Biochemist: This site on TsaB, the dimerization subunit of the tRNA threonylcarbamoyltransferase complex from Candidatus Woesebacteria, mixes greasy helical surface with charged side chains. How does a 92-residue minibinder cover the one while accommodating the other?

The target is: MKLYIDTSNSQNIKIILDEEVFETQSHKNSSQFLLSFIDESLKKKKKKIRDIKSIEVNVGPGSFTGLRVGVSVANILGYELNIPVNGVDIKTKKYLNIKYE

The starting binder is: MSEEEKLNEELKEAFIEAVRAVKGDVTKEEIERLAGGVDLDTLKISDALEFLKILLDVFRFLGRSGVISEEVLKEKEKVIEDEIDKLEEALQ

Folding the sequences together gives this model.
Amino acid sequence: MKLYIDTSNSQNIKIILDEEVFETQSHKNSSQFLLSFIDESLKKKKKKIRDIKSIEVNVGPGSFTGLRVGVSVANILGYELNIPVNGVDIKTKKYLNIKYE
Amino acid sequence: MSEEEKLNEELKEAFIEAVRAVKGDVTKEEIERLAGGVDLDTLKISDALEFLKILLDVFRFLGRSGVISEEVLKEKEKVIEDEIDKLEEALQ
Repeated sequence: MKLYIDTSNSQNIKIILDEEVFETQSHKNSSQFLLSFIDESLKKKKKKIRDIKSIEVNVGPGSFTGLRVGVSVANILGYELNIPVNGVDIKTKKYLNIKYE
Repeated sequence: MSEEEKLNEELKEAFIEAVRAVKGDVTKEEIERLAGGVDLDTLKISDALEFLKILLDVFRFLGRSGVISEEVLKEKEKVIEDEIDKLEEALQ
């Protein structure tokens, strides 16, 4: 399953699980809220976080503080689950890159 | 600004060591990218705090999800929380 994360808008969280879109309003861009929303969305599809095999994350343009939360969550998850983020192969552990430009 | 830079430099080294204690063999450049493009040479305490809180939240989520063991979670959680406390004291 592929997870897409978009926190570019400071008042909205959007994720996509394969082709199904989940959106919610957020008063604060917080990693706790983003992670809870991912978990709820996975439960609705009767899936678990280990079923995610790749992550895509919006790196901009948009709210800097919102983007940082989404990018950091995606990178840490990708590293701990040993899965690619925006096509970066983390198996070598040489570089974990999010492209900002 | 010299004294503040010295305190920030000491706190930055402690921050880097805390991240390495949690993540393992990451380079300085990898830490910068994991944290969403921060510059460790000019890192503000508030940016380091933000990243550590995100790191803590993700590790707690991984523990609840069964991805990491409760023992691993408690170990990583303690390292992260101790560093957060140090940085919060430095701001307040």

Structural biologist: All structures here are computed, so every effect on binding is a prediction, not a measurement. Initially, the binder's third helix lays I54, V58 and F61 across a target patch that includes L35, V69, I76 and L77, while salt bridges reach target R68 and E80. The best design so far serves as the parent sequence for each variant.

Biochemist: What happens with E30Q in the binder's second helix and V67I in a loop?

Structural biologist: Predicted affinity holds steady, so neither is kept. Q30 trades packing against target Y95 for a hydrogen bond to the target's K91 backbone. I67 reaches target I49 but loses the backbone hydrogen bond to target R50.

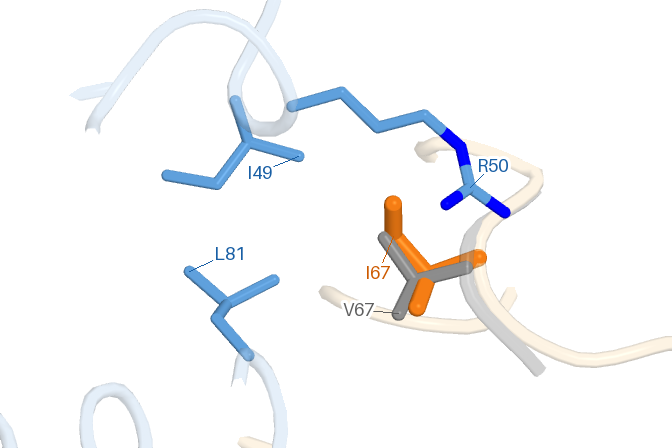
V67I beside target I49, R50 and L81, with the old side chain gray, the new one orange and target residues blue. Each close-up shows one of several predicted models, with close polar atoms joined by dashes; the text follows the consensus of the predictions, so the two can differ.

Biochemist: And K23A in the first helix, with V67A?

Structural biologist: They score level with the parent sequence, which stays. A23 gives up the salt bridge to target E80 and gains a backbone hydrogen bond to target Y79. The shorter A67 still holds target R50 but leaves L81.

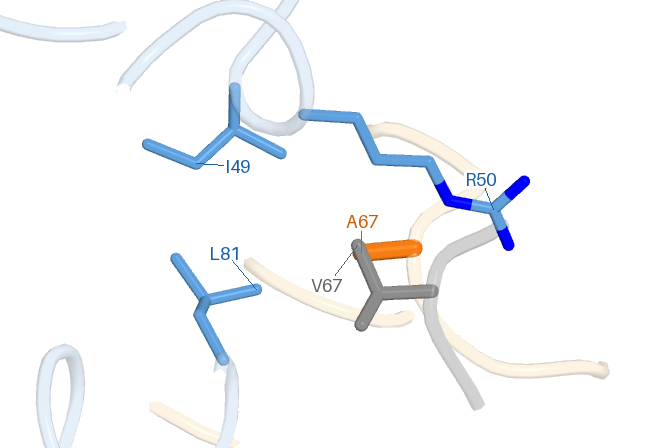
V67A near target I49, R50 and L81.

Biochemist: What about K53T and F61L in the third helix?

Structural biologist: The prediction hardly moves, and neither is adopted. Position 53 only grazes target S31 either way. L61 keeps target L35 and D39 but loses I49 and L77. Binder S65 picks up target I49, perhaps compensating, though other packing thins.

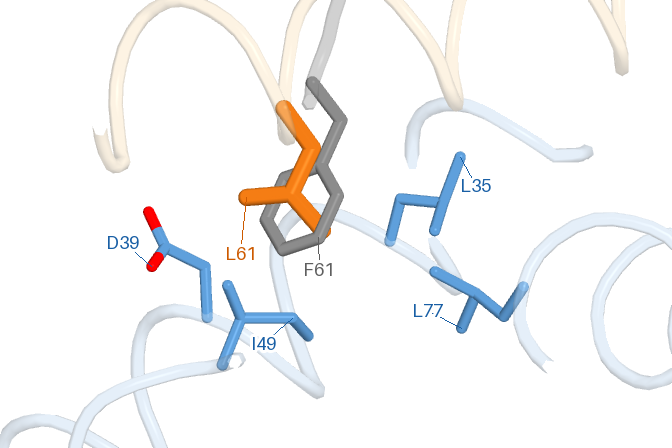
F61L with target L35, D39, I49 and L77.

Biochemist: Suppose E30Q comes with R33M in the second helix and E50M in the third?

Structural biologist: That variant is predicted to bind more tightly and becomes the parent sequence. Q30 again bonds to the target's K91 backbone. M33 loses arginine's hydrogen bond to target N97 but adds packing against target I90. M50 lies against target R68 instead of forming a salt bridge. Methionine may suit the hydrocarbon parts of these side chains, but no single substitution can take the credit.

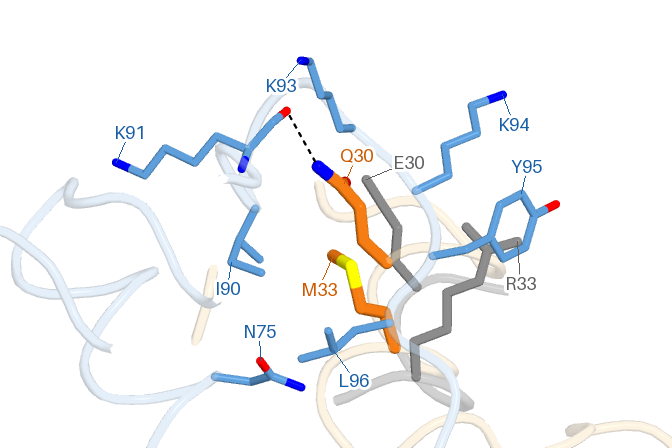
R33M and E30Q among target N75, I90, K91 and Y95.

Biochemist: From there, how do Q30M and third-helix F51L fare?

Structural biologist: Predicted affinity falls, so both are dropped. M30 touches target Y79, but its side chain cannot replace glutamine's hydrogen bond. L51 meets target R68, whereas phenylalanine covered target I76. Binder V26 also loses target Y79, and binder L34 its backbone bond to target S72. Either substitution could be responsible.

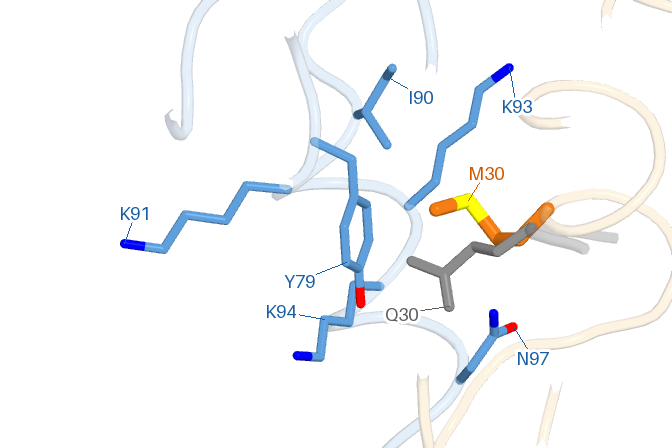
Q30M near target Y79, I90 and K91.

Biochemist: What does K23F do alone?

Structural biologist: It comes out ahead in the prediction and is carried forward. Lysine lay against target Y79 and paired with E80. Phenylalanine contacts both, reaches target I76 and makes a backbone hydrogen bond to Y79. The new packing and backbone bond together plausibly outweigh a salt bridge that competes with water.

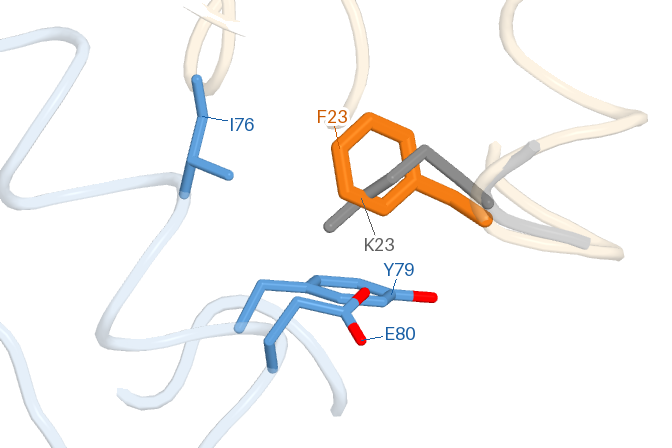
K23F beside target I76, Y79 and E80.

Biochemist: How about V58M with F61H, both in the third helix?

Structural biologist: The pair is predicted to bind more weakly and is discarded. M58 touches the same target residues as valine, while H61 loses target I49 and L77, and binder F23 loses target E80. Leucine at 61 shed I49 and L77 without an evident penalty, so histidine's polarity or methionine's bulk may be the cost.

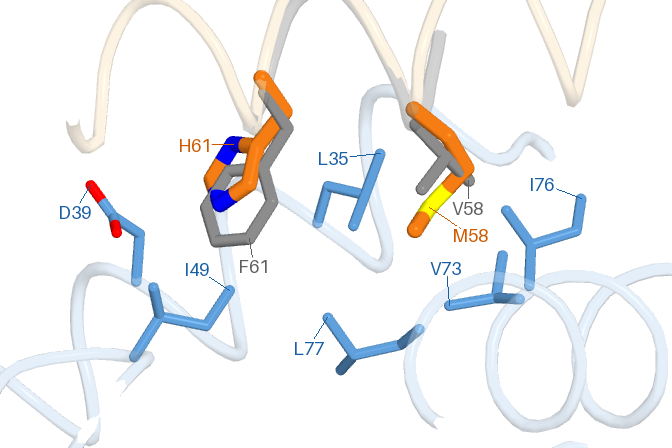
V58M and F61H with target L35, D39, I49, V73, I76 and L77.

Biochemist: And the charge reversal E75K in the binder's fourth helix?

Structural biologist: Predicted binding is essentially unchanged, so glutamate stays. Neither side chain has a lasting contact with the target, although elsewhere binder A35 gains a backbone bond to target S72 and binder M50 reaches target T65.

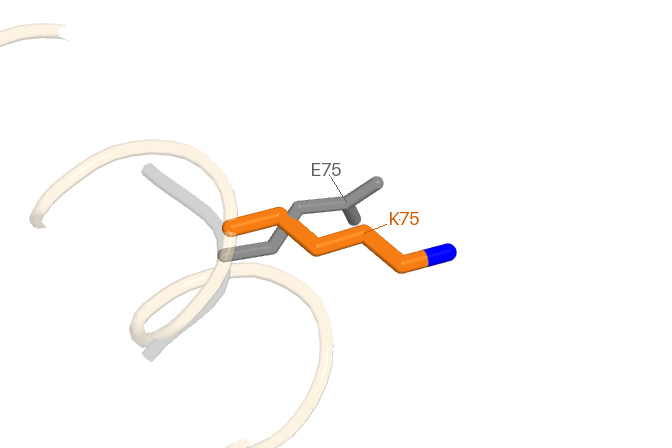
E75K, with no target residue close enough to draw.

Biochemist: What comes of F59M in the third helix?

Structural biologist: It scores alongside the parent sequence and is not retained. Methionine rests against target E80 as the ring did, suggesting that aromaticity is dispensable here. A new salt bridge from binder K76 to target E80 brings no evident advantage.

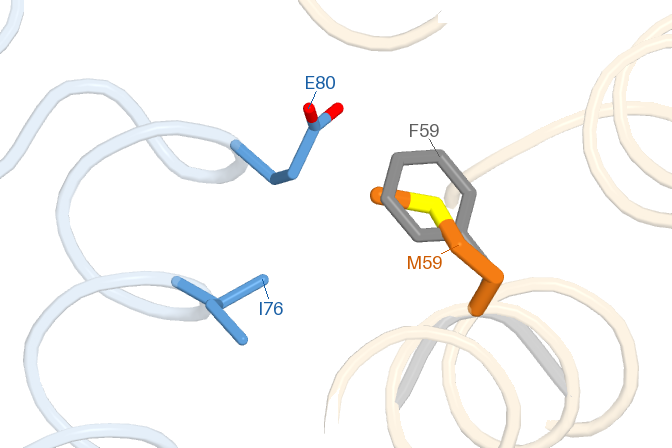
F59M near target I76 and E80.

Biochemist: What about V26P, in a binder loop, together with V58T?

Structural biologist: The prediction is a tie, leaving the parent sequence in place. P26 only brushes target Y79, where valine packed. T58, shaped like valine but polar, keeps target L35, I76 and L77 while losing V73. Added packing from binder F59 and L62 may offset the losses.

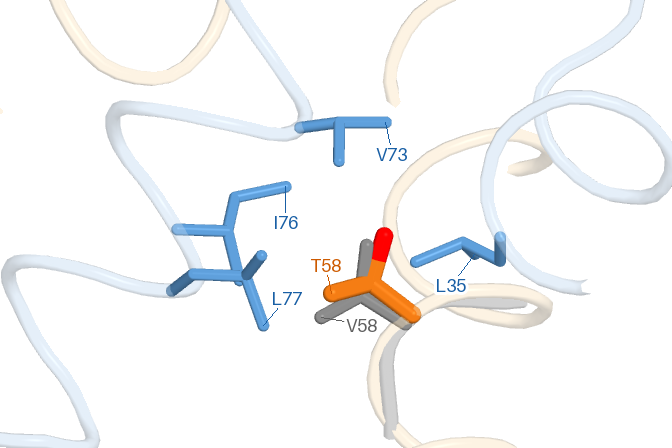
V58T among target L35, V73, I76 and L77.

Biochemist: And two smaller side chains, F23S and V58A?

Structural biologist: Predicted affinity stays about the same, and neither is taken up. S23 loses target I76, but keeps the backbone bond to target Y79 and hydrogen-bonds to E80. A58 retains only target I76. Binder D57 gains a bond to the target's Q32 backbone and binder L62 reaches target L77, which may cushion the lost packing.

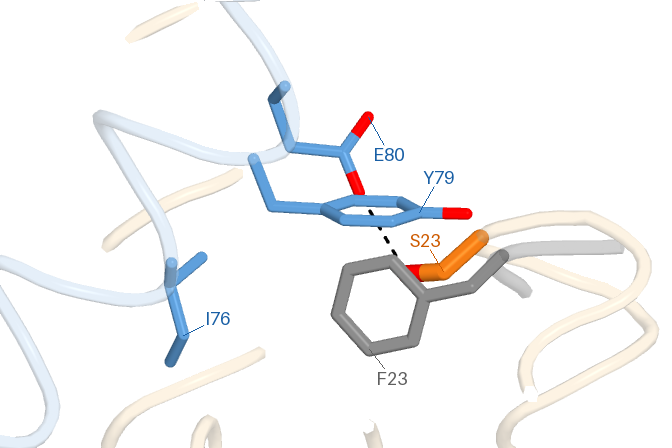
F23S beside target I76, Y79 and E80.

Biochemist: How does the isomer swap L34I in the second helix compare?

Structural biologist: It scores about even, so leucine remains. Leucine packs against target N75, I76 and Y79. Isoleucine keeps Y79, reaches target I90 and makes a backbone hydrogen bond to N75, apparently a fair exchange.

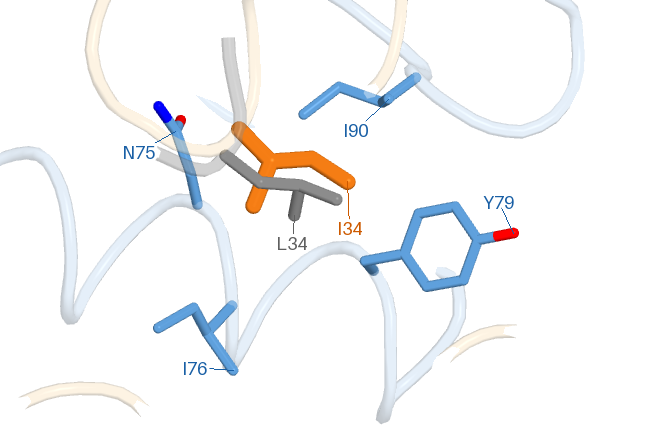
L34I with target N75, I76, Y79 and I90.

Biochemist: What about L34E and A35I in that helix, plus L55F in the third?

Structural biologist: Predicted affinity falls sharply, and all are rejected. E34 only skims target S72, N75 and I76. I35 loses alanine's faint contact with target R68 and S72, while F55 still meets target I76. Binder F23, V26 and Q30 lose contacts too. A carboxylate beside nonpolar surface is costly to strip of water, making L34E a plausible cause, but the added bulk at 35 or 55 could also matter.

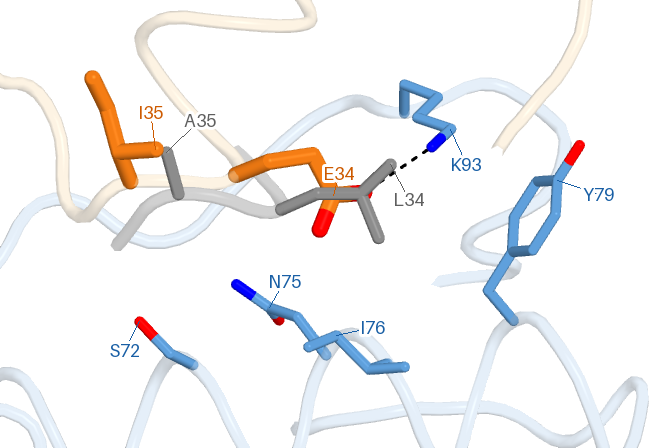
L34E and A35I near target S72, N75, I76 and Y79.

Biochemist: What does adding a hydroxyl through F61Y do?

Structural biologist: It makes little difference to predicted binding, and phenylalanine stays. Y61 hydrogen-bonds to target D39 but loses target L77. The new bond may simply repay the cost of taking the hydroxyl out of water.

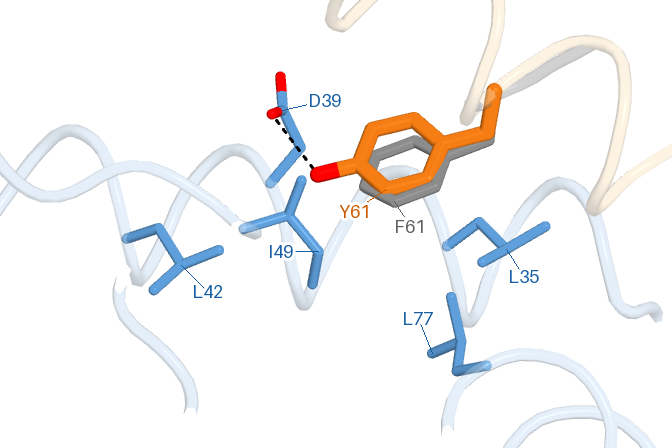
F61Y among target L35, D39, I49 and L77.

Biochemist: And F23P in the first helix?

Structural biologist: This variant scores below the parent sequence and is set aside. Proline still touches target Y79 but loses the backbone bond to it, along with packing against target I76 and E80. Its constrained backbone may fit this helical position poorly.

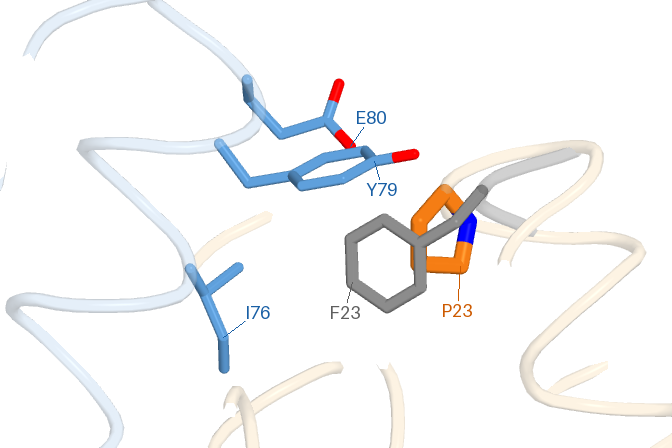
F23P beside target I76, Y79 and E80.

Biochemist: How does F23V behave?

Structural biologist: It draws level in the prediction, so F23 is kept. Valine also loses target I76 and E80, yet preserves the backbone bond to target Y79. That suggests backbone geometry matters more than the ring, although the bond alone guarantees nothing: A23 made it, alongside V67A, without a predicted gain over lysine.

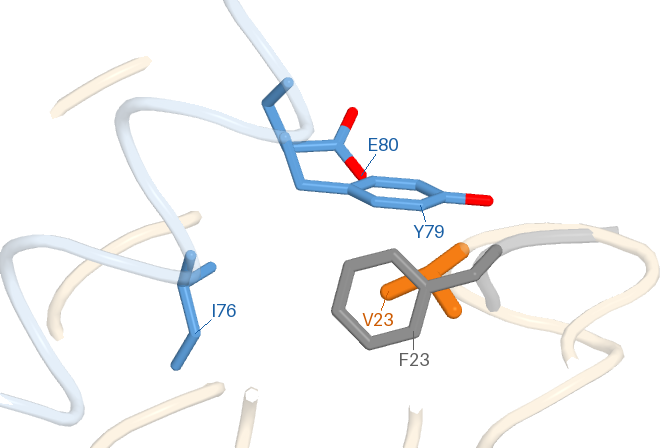
F23V beside target I76, Y79 and E80.

Biochemist: What happens with D47E and L55M in the third helix?

Structural biologist: Predicted affinity rises, and both enter the parent sequence. E47 keeps aspartate's salt bridge to target R68, M55 has only glancing contact with target I76 where leucine packed, and binder D57 gains a bond to the target's Q32 backbone. Glutamate's longer reach might ease the pairing, but the contacts don't clearly explain the gain, and neither substitution appears alone.

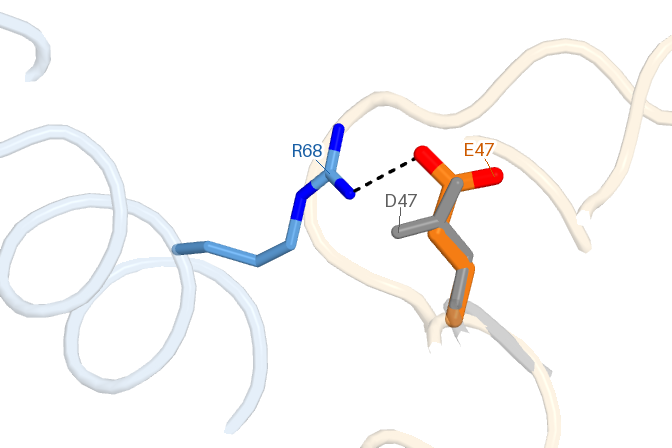
D47E with target R68.

Biochemist: And M33K in the second helix?

Structural biologist: Modelled binding is much the same, so methionine stays. Lysine preserves the backbone bond to target N75 and lies against target Y95 and L96, while binder T27 reaches target K93. Extra contacts need not raise predicted affinity.

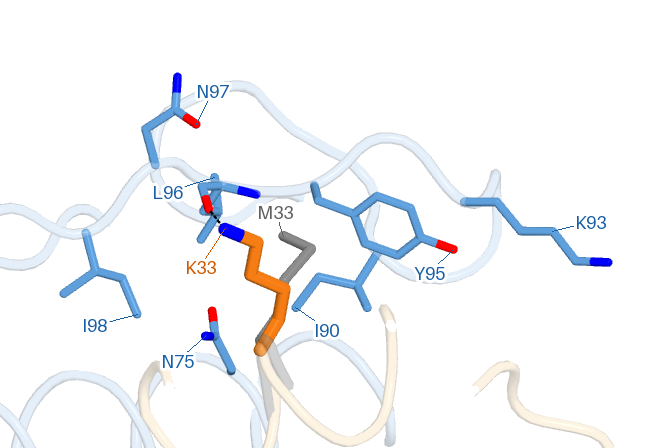
M33K near target N75, Y95 and L96.

Biochemist: Which design is best overall?

Structural biologist: The one carrying K23F, E30Q, R33M, D47E, E50M and L55M. It is predicted to bind far more tightly than the start, with a confidently modelled interface.

Its sequence is: MSEEEKLNEELKEAFIEAVRAVFGDVTKEQIEMLAGGVDLDTLKISEALMFLKIMLDVFRFLGRSGVISEEVLKEKEKVIEDEIDKLEEALQ

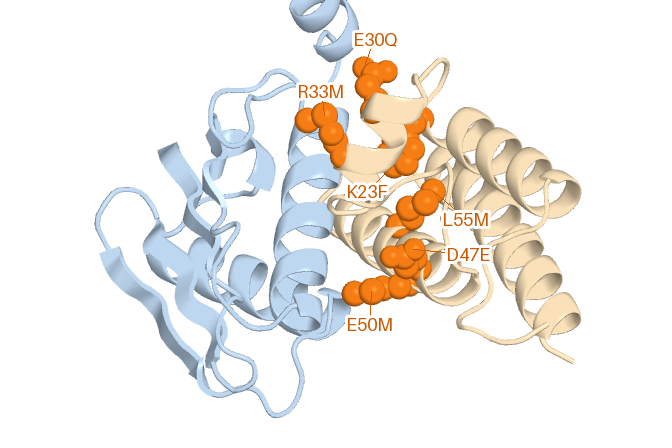
The whole final complex, target pale blue and binder pale orange, with side chains that differ from the start as orange spheres.

Biochemist: So what does this target want from a binder?

Structural biologist: The predictions favor a largely nonpolar face, with binder F51, I54, V58 and F61 covering target L35, V69, V73, I76 and L77. Position 58 tolerates threonine or alanine in the combinations seen, and 61 accepts tyrosine or leucine. Beside target Y79, they favor leucine or isoleucine at binder 34 and a residue at 23 that keeps the backbone hydrogen bond, with phenylalanine and valine doing similarly.

Around that face, the favored design meets target R68 with both an acid at 47 and methionine at 50. Binder Q30 bonds to the target's backbone at I90, binder D57 to target S31 and Q32, and methionine or lysine at 33 keeps a backbone bond to target N75. Support for most of these is shared among substitutions or rests on contacts alone.

The predictions disfavor proline at binder 23, the pairs Q30M with F51L and V58M with F61H, and above all a charge at 34 combined with extra bulk at 35 and 55.